# Tuning a minibinder against a ribonuclease P protein

The site on this ribonuclease P protein component, from an unclassified Rickettsiales bacterium, poses a mixed chemical problem. Lysines and arginines crowd its helices and loops, close to exposed aromatic and aliphatic side chains. A binder has to accommodate all that positive charge while covering the nonpolar surface beside it.

Target sequence: MSLNKIKKNSDYALVFKHGKYLNLESFTIQYYNKTSTNLHKSTRFGIIASRKVGNSIKRNLAKRRIRALIVSLQSLFQNGYDYILIAKKKVIDMKFDCLSLELSNGLKKIKLIEK

Starting binder, 94 residues: EEEEEEEEEEESEEQRKFDKMREELEEGMEELIELLEEFKKHGKRDPGFLEEIDDDFKLLFAIAAREDLAENFGGNEDGREFIRKLEELMKELD

Here is the predicted structure of the unmutated complex.
């Protein structure tokens, strides 16, 4: 699996400071539209799993599940955006189909907001 | 004028909520700074430890930068300094 990752902390900061967010039950979606900037325009992804999620085993599981969700729903992510998915504890125990539905509905909502 | 008292109570409650969140964010930052200093003193102890600290800083920044909270923090120098300090610490983790 190869996702185009956000690598610099300064780029994370741009998403947090200038982007928007959508708060869901299993995660928060942070998103930043780069199309009006001179920044690299390919869509990139960040995944955050803090100690609020659990121990290192649970945090790694959360990141794996979120990576799988991004891959399975990649066509719903808009071109020219940086996305950061922030795991909540429910990511670990929720059925994958429920997570997929939650994320897909969230991405569709973001698409309507960003029109 | 009589409605001012009710509006002052609502504003005071909102201010109390923001003050509590500010205190929690500052406490979280102090904890993370202590963890970072411990990591620097003792070198790498666990391959995942640096990622754990990094993600905790990023989460703290994302919360502090929320639109309504950021306006209350960003409305004074202490809030701006808090966000700048988080940004600097995140750069150190690169």
């Amino acid at each position: 699996m190869s996702l185009n990752k956000i690598k610099k902390n300064s780029d994370y900061a741009l998403v947090f400071k200038h982007g928007k967010y959508l708060n869901l039950e299993s995660f928060t979606i942070q998103y930043y539209n780069k199309t009006s900037t001179n920044l690299h325009k390919s869509t990139r992804f960040g995944i955050i799993a803090s100690r609020k999620v659990g121990n290192s085993i649970k945090r790694n599981l959360a990141k794996r599940r979120i990576r799988a969700l991004i891959v399975s729903l990649q066509s719903l992510f808009q071109n020219g955006y940086d996305y950061i998915l922030i795991a909540k504890k429910k990511v670990i125990d929720m059925k994958f189909d429920c997570l997929s539905l939650e994320l897909s509905n969230g991405l569709k909502k973001i698409k309507l907001i960003e029109k | 004028e009589e409605e001012e008292e009710e509006e002052e109570e609502e504003e005071s409650e909102e201010q109390r909520k923001f003050d509590k969140m500010r205190e929690e964010l500052e406490e979280g930052m102090e904890e993370l700074i202590e963890l970072l200093e411990e990591f620097k003193k003792h070198g790498k102890r666990d391959p995942g430890f640096l990622e754990e600290i990094d993600d905790d800083f990023k989460l703290l920044f994302a919360i502090a930068a929320r639109e309504d909270l950021a306006e209350n923090f960003g409305g004074n120098e202490d809030g701006r300094e808090f966000i700048r300090k988080l940004e600097e610490l995140m750069k150190e983790l690169d």

All the structures and rankings here come from computation, not from experiment.

The binder lays helix 3 across the site. Its D55 pairs with target K63, its D56 with target R51, and its K58 reaches target Y12, F16 and I48. Helix 2 runs past target R51, while helix 4 and the tail meet target N9. Every mutation is in the binder, and each trial is compared with the parent sequence, the best design up to that point.

## Trial 1: G to E at position 48

Binder G48, in helix 3, has no steady contact with the target. With glutamate there, the design ranks better and becomes the parent sequence. E48 only brushes target N60, but binder E51 gains a salt bridge to target K63. The benefit may be indirect, since glutamate favors a helix more than glycine does and complements the site's charge.

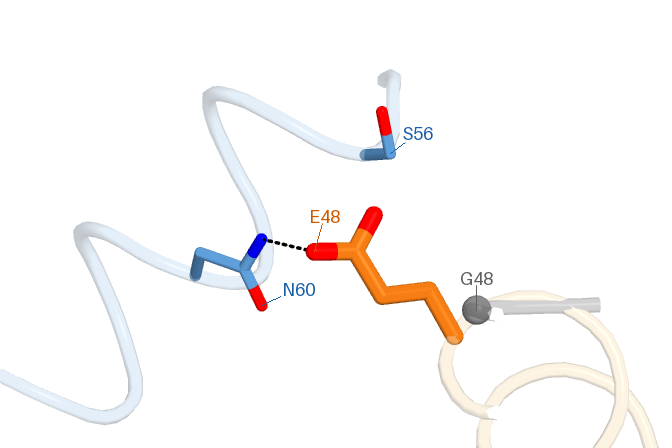
G to E at position 48 near target S56 and N60, with the old side chain gray, the new one orange and target residues blue. The close-ups each come from a single predicted structure, whose polar contacts are dashed; the discussion ignores those that don't recur across predictions.

## Trial 2: R to L at position 22, E to N at 52

Binder R22 lies off the interface in helix 2, while E52 rests against target R51 and R59, forming a salt bridge with the latter. The modelled interface improves, and both mutations are kept. L22 makes no steady contact, whereas N52 hydrogen-bonds to target S56 and, through a backbone interaction, to R59. Binder D56 moves its salt bridge from target R51 to R59, perhaps covering for the lost glutamate.

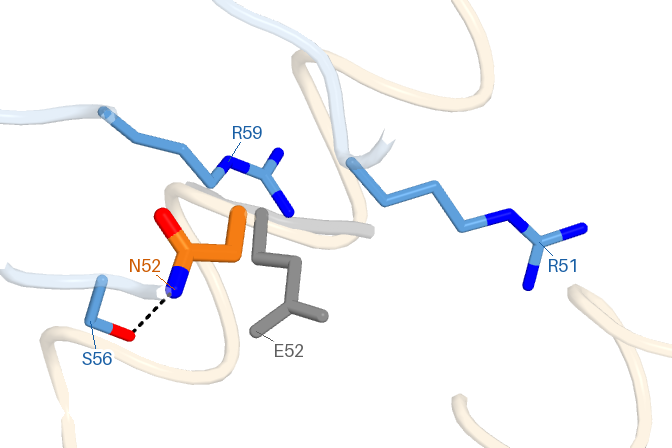
E to N at position 52, with target R51, S56 and R59.

## Trial 3: K to Y at position 58, R to W at 66

In helix 3, binder K58 hydrogen-bonds to target N9 and lies against Y12, F16 and I48; binder R66 leans on target Y21. Predicted affinity decreases sharply, and the model cannot place the binder reliably. Rigid rings may fit poorly where flexible chains lay, though either mutation could be responsible.

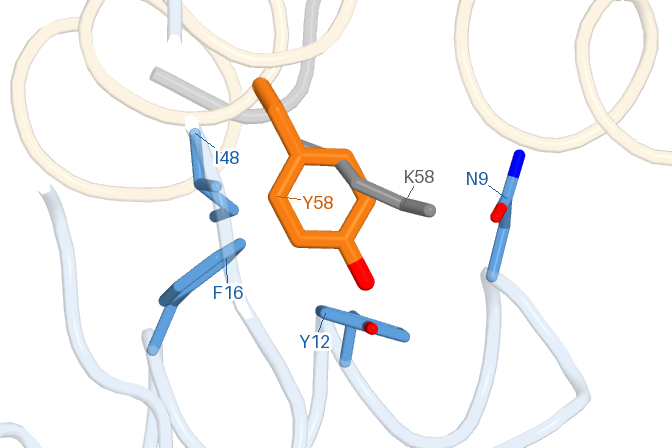
K to Y at position 58, laid onto the parent pose, with target N9, Y12, F16 and I48.

## Trial 4: H to R at position 42, K to L at 58

Binder H42, in helix 2, is clear of the target, while K58 spans target N9 and the aromatic patch. This pair ranks far worse, with no dependable docking. Leucine is nonpolar like the lysine stem, but it is branched and has no amine to offer N9, which may explain the loss.

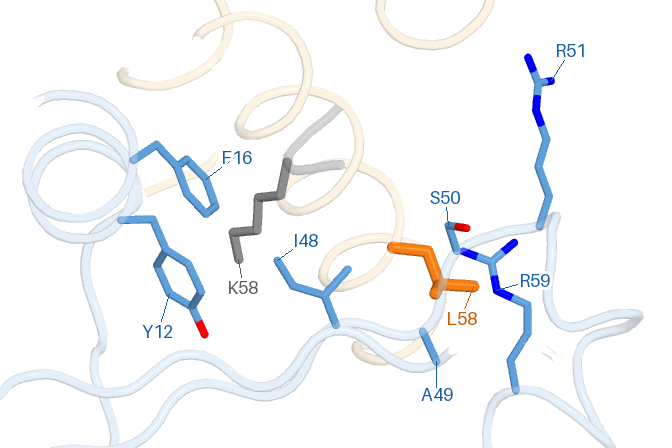
K to L at position 58, laid onto the parent pose, with target Y12, F16, I48 and neighbors.

## Trial 5: G to D at position 28, N to A at 52, F to M at 61, A to Y at 65

Binder G28 grazes target R51, and N52 bonds to target S56 and R59. Farther along helix 3, F61 covers target A13, F16 and K17, and A65 touches F16. The variant outperforms the parent sequence in silico, so all four carry forward.

Binder Y65 now lies against target F16 and K17, while M61 retains A13 and F16. D28 has no steady partner, A52 rests on target R51, and binder D56 returns its salt bridge to R51. A tyrosine covering both a ring and a lysine could offset the lost polar contacts, including binder E87's bridge to K17, but no mutation is isolated.

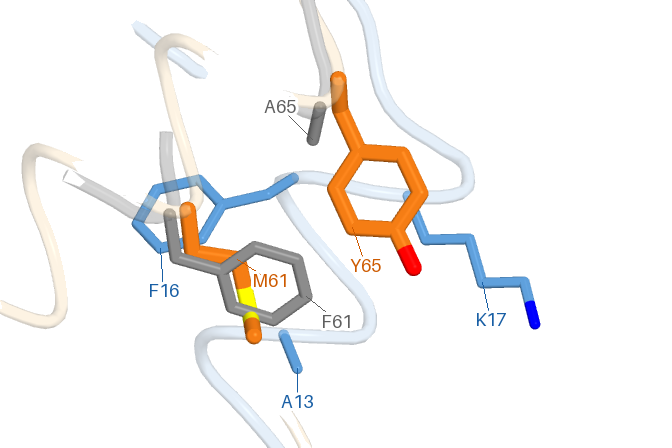
F to M at position 61 and A to Y at 65, with target A13, F16 and K17.

## Trial 6: E to D at position 51, K to W at 58, Y to I at 65

Binder E51 pairs with target K63, K58 lies on the aromatic patch, and Y65 covers target F16 and K17. The modelled interface deteriorates badly, leaving the pose uncertain. Tryptophan may be too bulky at 58, although the shorter acid and missing tyrosine could also contribute.

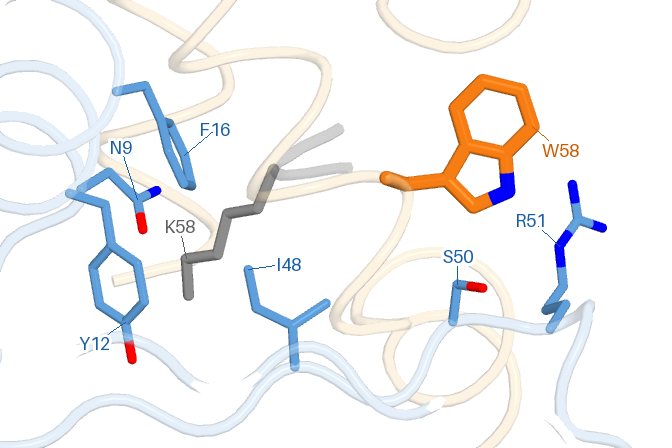
K to W at position 58, laid onto the parent pose, with target N9, Y12, F16, I48 and neighbors.

## Trial 7: L to W at position 35, L to P at 59, R to H at 66

Binder L35 skims target R51, L59 sits against target S50, and R66 meets target Y21. The design ranks far worse and has no trustworthy placement. Proline is a natural suspect, because it removes a backbone hydrogen bond within the main contact helix.

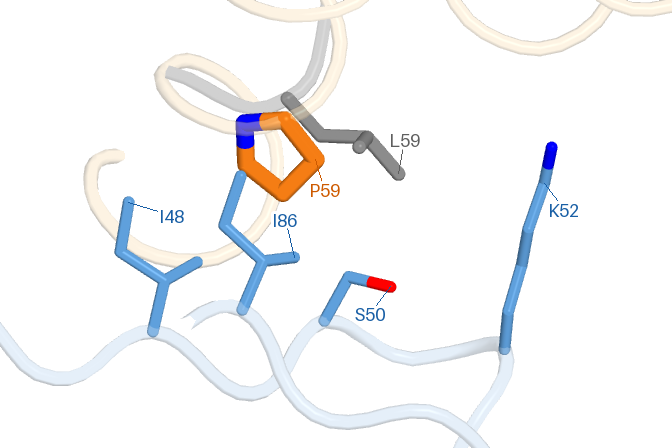
L to P at position 59, with target I48, S50, K52 and I86.

## Trial 8: A to V at position 52, D to E at 55, E to M at 87, L to M at 93

Binder A52 touches target R51. D55 nestles against target I48 and A49, bonding to the A49 backbone and pairing with K63. In helix 4, E87 and L93 graze target K17 and N9, respectively. Predicted affinity decreases.

Binder E55 keeps both polar links but loses the close packing, suggesting that the shorter acid fits better. V52 adds contact with target R59, neither methionine does much, and binder D94 loses its bond to the target N9 backbone.

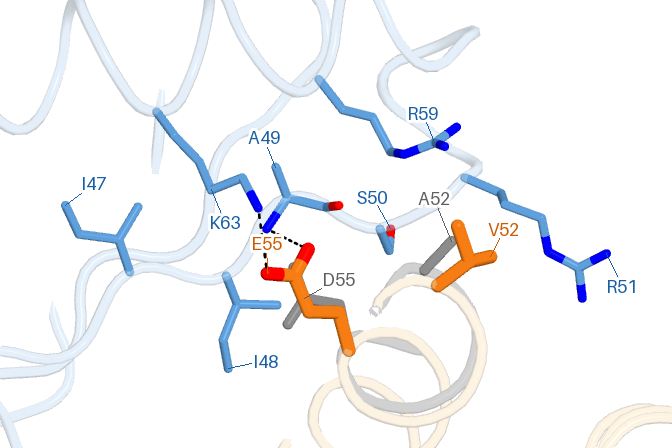
D to E at position 55 and A to V at 52, with target I48, A49, R51, R59, K63 and neighbors.

## Trial 9: E to Q at position 51, A to L at 52, R to E at 66, D to E at 94

Binder E51 pairs with target K63, A52 touches target R51, and R66 meets target Y21. The terminal D94 bonds to the backbone of target N9 and S10. The variant underperforms in silico.

Neutral Q51 loses the salt bridge, a plausible cost. Elsewhere contacts persist or grow: binder L52 reaches target S56 and R59, E66 still meets Y21, and E94 touches K8 and N9 while bonding to S10.

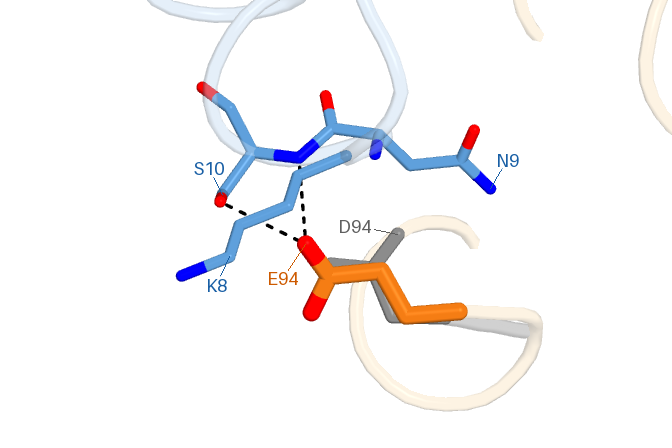
D to E at position 94, with target K8, N9 and S10.

## Trial 10: H to R at position 42, D to E at 94

Binder H42 has no target partner, and D94 holds the backbone of target N9 and S10. The pair ranks worse. R42 stays off the interface, while E94 merely brushes target K8 and N9. The extra methylene may position the carboxylate less well, though the added positive charge at 42 could also count.

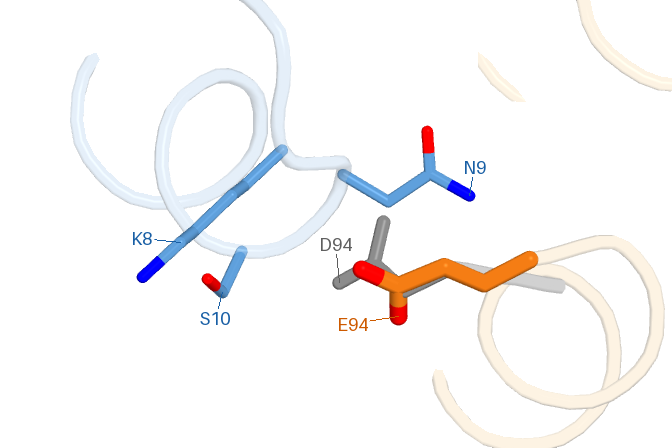
Target K8, N9 and S10 around D to E at position 94.

## Trial 11: A to D at position 62, R to F at 66, D to Q at 94

Binder A62 lies against target F16, R66 against target Y21, and D94 against target N9. Predicted affinity decreases steeply, and no reliable pose emerges. Pressing a carboxylate against a phenylalanine would be costly, which makes position 62 one likely cause.

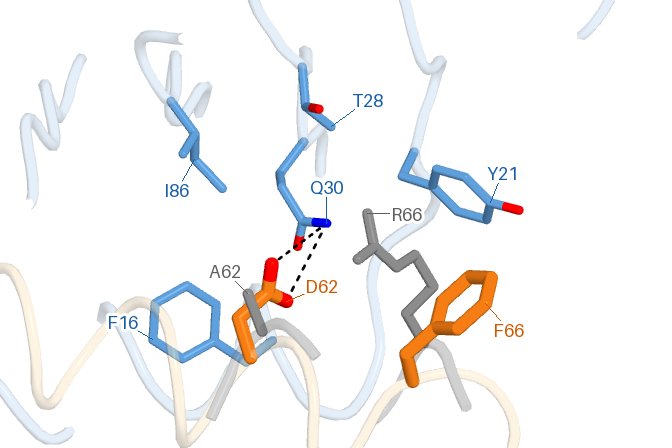
A to D at position 62 and R to F at 66, with target F16, Y21, T28, Q30 and I86.

## Trial 12: A to W at position 52, Y to L at 65, R to V at 66

Binder A52 touches target R51, while Y65 and R66 together cover target F16, K17 and Y21. The variant underperforms by a wide margin in silico, its docking unresolved. Tryptophan may crowd the target arginines while the smaller residues uncover the aromatic patch.

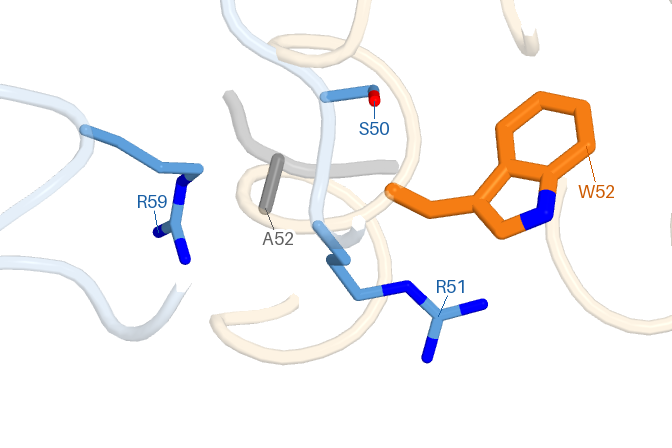
A to W at position 52, laid onto the parent pose, with target S50, R51 and R59.

## Trial 13: E to R at position 31, D to P at 94

Binder E31, in helix 2, lightly touches target R51, and D94 bonds to the target backbone at N9 and S10. The modelled interface deteriorates greatly. Neither new residue makes steady contact, and binder M90 loses its backbone bond to target N9, although binder D28 gains a bridge to target K52. Charge repulsion at one end and a released tail at the other could both contribute.

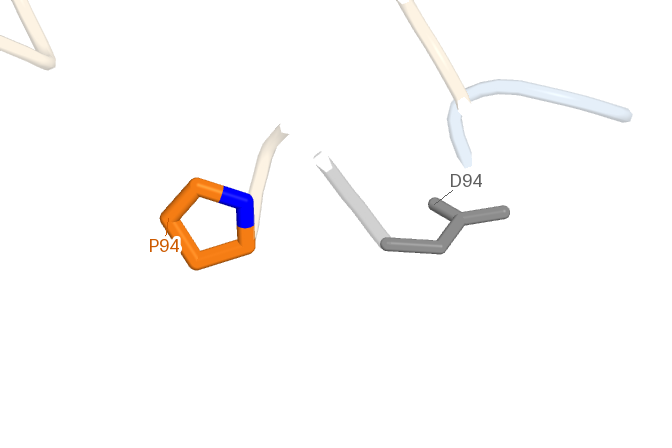
D to P at position 94, with the old binder laid onto the new pose and no target residue near enough to draw.

## Trial 14: M to S at position 61, D to E at 94

Binder M61 covers target A13 and F16, while D94 bonds to target N9 and S10. The result ranks worse. S61 retains only F16, and E94 touches N9 without the hydrogen bonds. All three variants with E94 rank lower, suggesting a preference for aspartate, though none tests it alone.

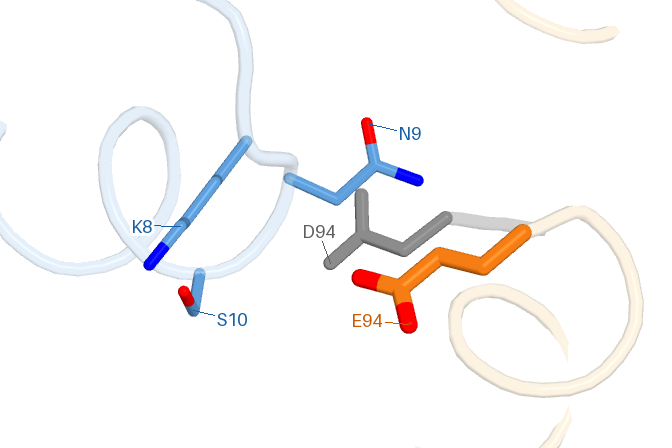
D to E at position 94 beside target K8, N9 and S10.

## Trial 15: D to W at position 55, K to Y at 58, M to F at 61, R to Y at 66

Along helix 3, binder D55 engages target I48, A49 and K63; K58 and M61 share target F16; and R66 meets target Y21. Predicted affinity decreases drastically, with no credible pose. Losing both the central acid and the lysine probably removes key polar anchors while adding bulk.

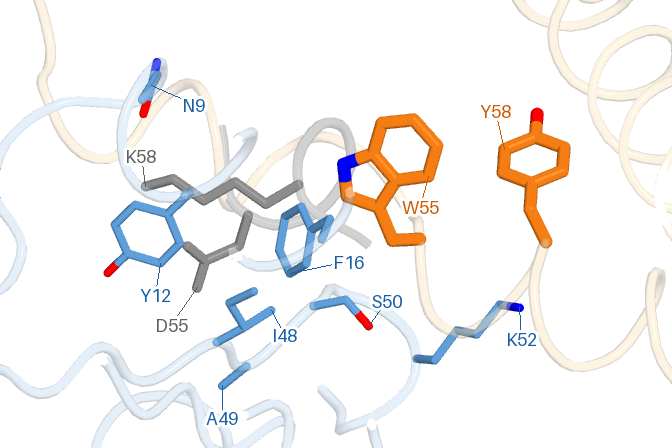
K to Y at position 58 and D to W at 55, laid onto the parent pose, with target N9, Y12, F16, I48, A49 and neighbors.

## Trial 16: E to Y at position 48, Y to L at 65

Binder E48 skims target S56, R59 and N60, and Y65 covers target F16 and K17. This combination ranks far worse. Y48 rests on S56, L65 trades K17 for A13, and binder M90 loses its backbone bond to target N9. Losing an acid and the ring over K17 may both matter, though these modest contact changes hardly explain so large a drop.

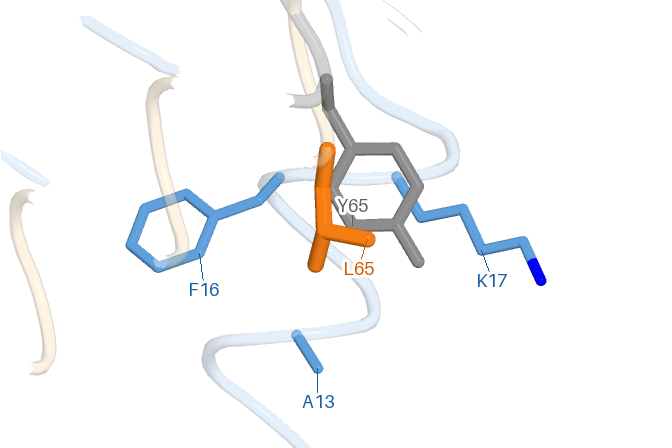
Y to L at position 65, with target A13, F16 and K17.

## Trial 17: D to K at position 19, L to T at 32, A to N at 52

In helix 2, binder D19 is away from the target and L32 grazes target R51, which A52 also touches from helix 3. Predicted affinity increases, and this becomes the parent sequence.

K19 has no steady contact, but T32 hydrogen-bonds to target R51, and N52 to target S56 and R59. Binder E48 regains a bond to target N60, and binder D56 adds a bridge to R59. This richer polar network probably helps, though the credit cannot be divided.

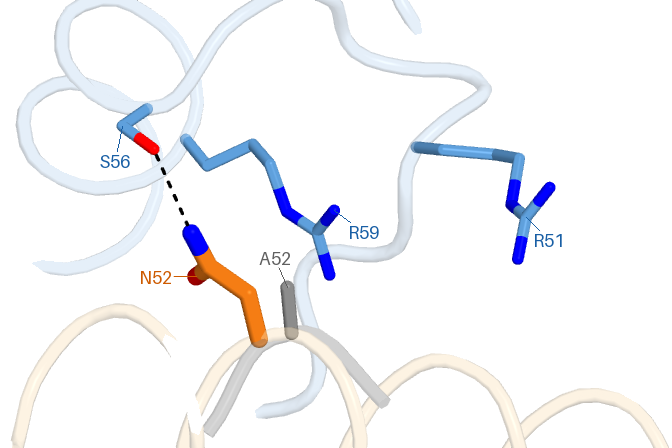
A to N at position 52, with target R51, S56 and R59.

## Trial 18: F to W at position 39, K to L at 58, M to G at 90

Binder F39, in helix 2, makes no steady target contact. K58 lies on the aromatic patch and bonds to target N9, which M90 also holds from helix 4. The design ranks far worse and cannot be placed with confidence. Every variant replacing K58 has this fate, pointing to the lysine, though always in the company of other mutations.

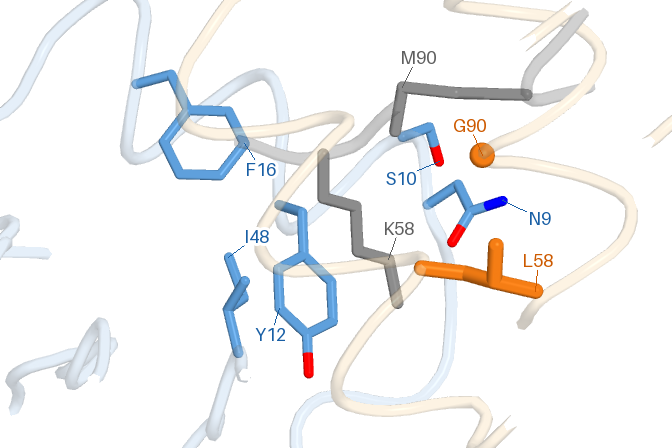
K to L at position 58 and M to G at 90, laid onto the parent pose, with target N9, S10, Y12, F16 and I48.

## Trial 19: M to G at position 90

Binder M90 lies against target N9 and shares a backbone hydrogen bond with it. On its own, the mutation underperforms in silico. G90 only grazes N9, and binder K58 loses contact with target F16, so methionine probably steadies this corner. The pose survives, implying that the preceding trial's larger loss involves position 39 or 58.

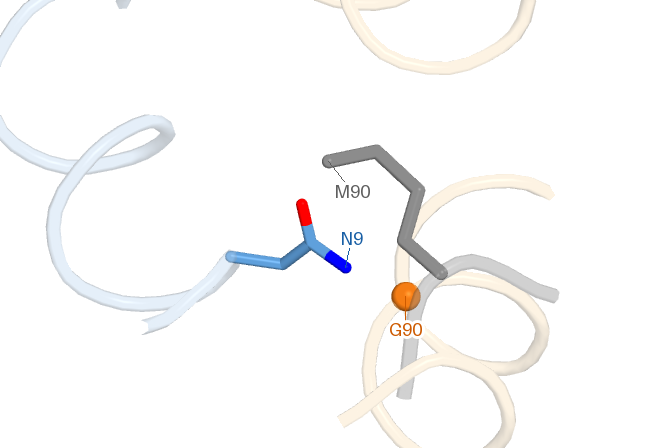
M to G at position 90, with target N9.

## The resulting design

The best design comes from trial 17 and also carries the surviving mutations of trials 1, 2 and 5. It ranks far better than the start, with a confidently predicted interface.

Final sequence: EEEEEEEEEEESEEQRKFKKMLEELEEDMEETIELLEEFKKHGKRDPEFLENIDDDFKLLMAIAYREDLAENFGGNEDGREFIRKLEELMKELD

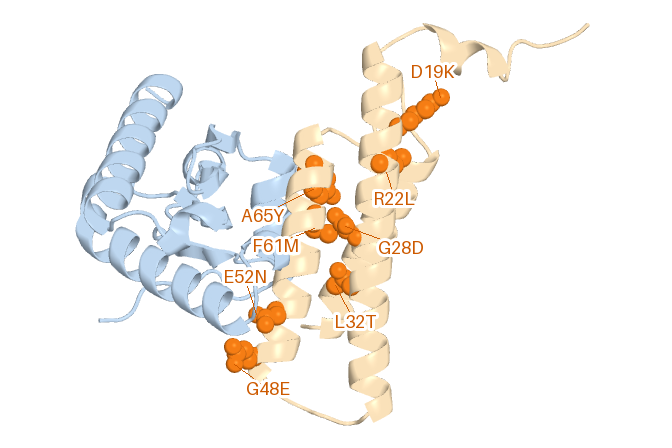
The final complex, with the target pale blue, the binder pale orange and side chains that differ from the start as orange spheres.

## What the target wants

The predictions favor a helix with an acidic stretch facing the target's basic residues. Binder D55 fits against target I48 and A49 and joins E51 in pairing with K63, while D56 bridges target R51 and R59. Binder E31 and T32 also engage R51, and E48 bonds to target N60. Asparagine at 52 suits target S56 and R59, though alanine also appears in an improved design.

At the aromatic patch, the predictions favor lysine at binder position 58, with its stem on target Y12, F16 and I48 and a hydrogen bond to N9. Around it, methionine at 61, small A62 and tyrosine at 65 cover target F16, L59 meets target S50 and K52, and R66 meets target Y21. Binder D54, M90 and D94 hold target N9.

The models disfavor glycine at 90, the only loss traced to a single mutation. Combined mutations also argue against replacing K58, Y65 or D94, lengthening D55, removing acids that face the basic residues, placing charge at 62, or putting proline or tryptophan in the contact face of helix 3.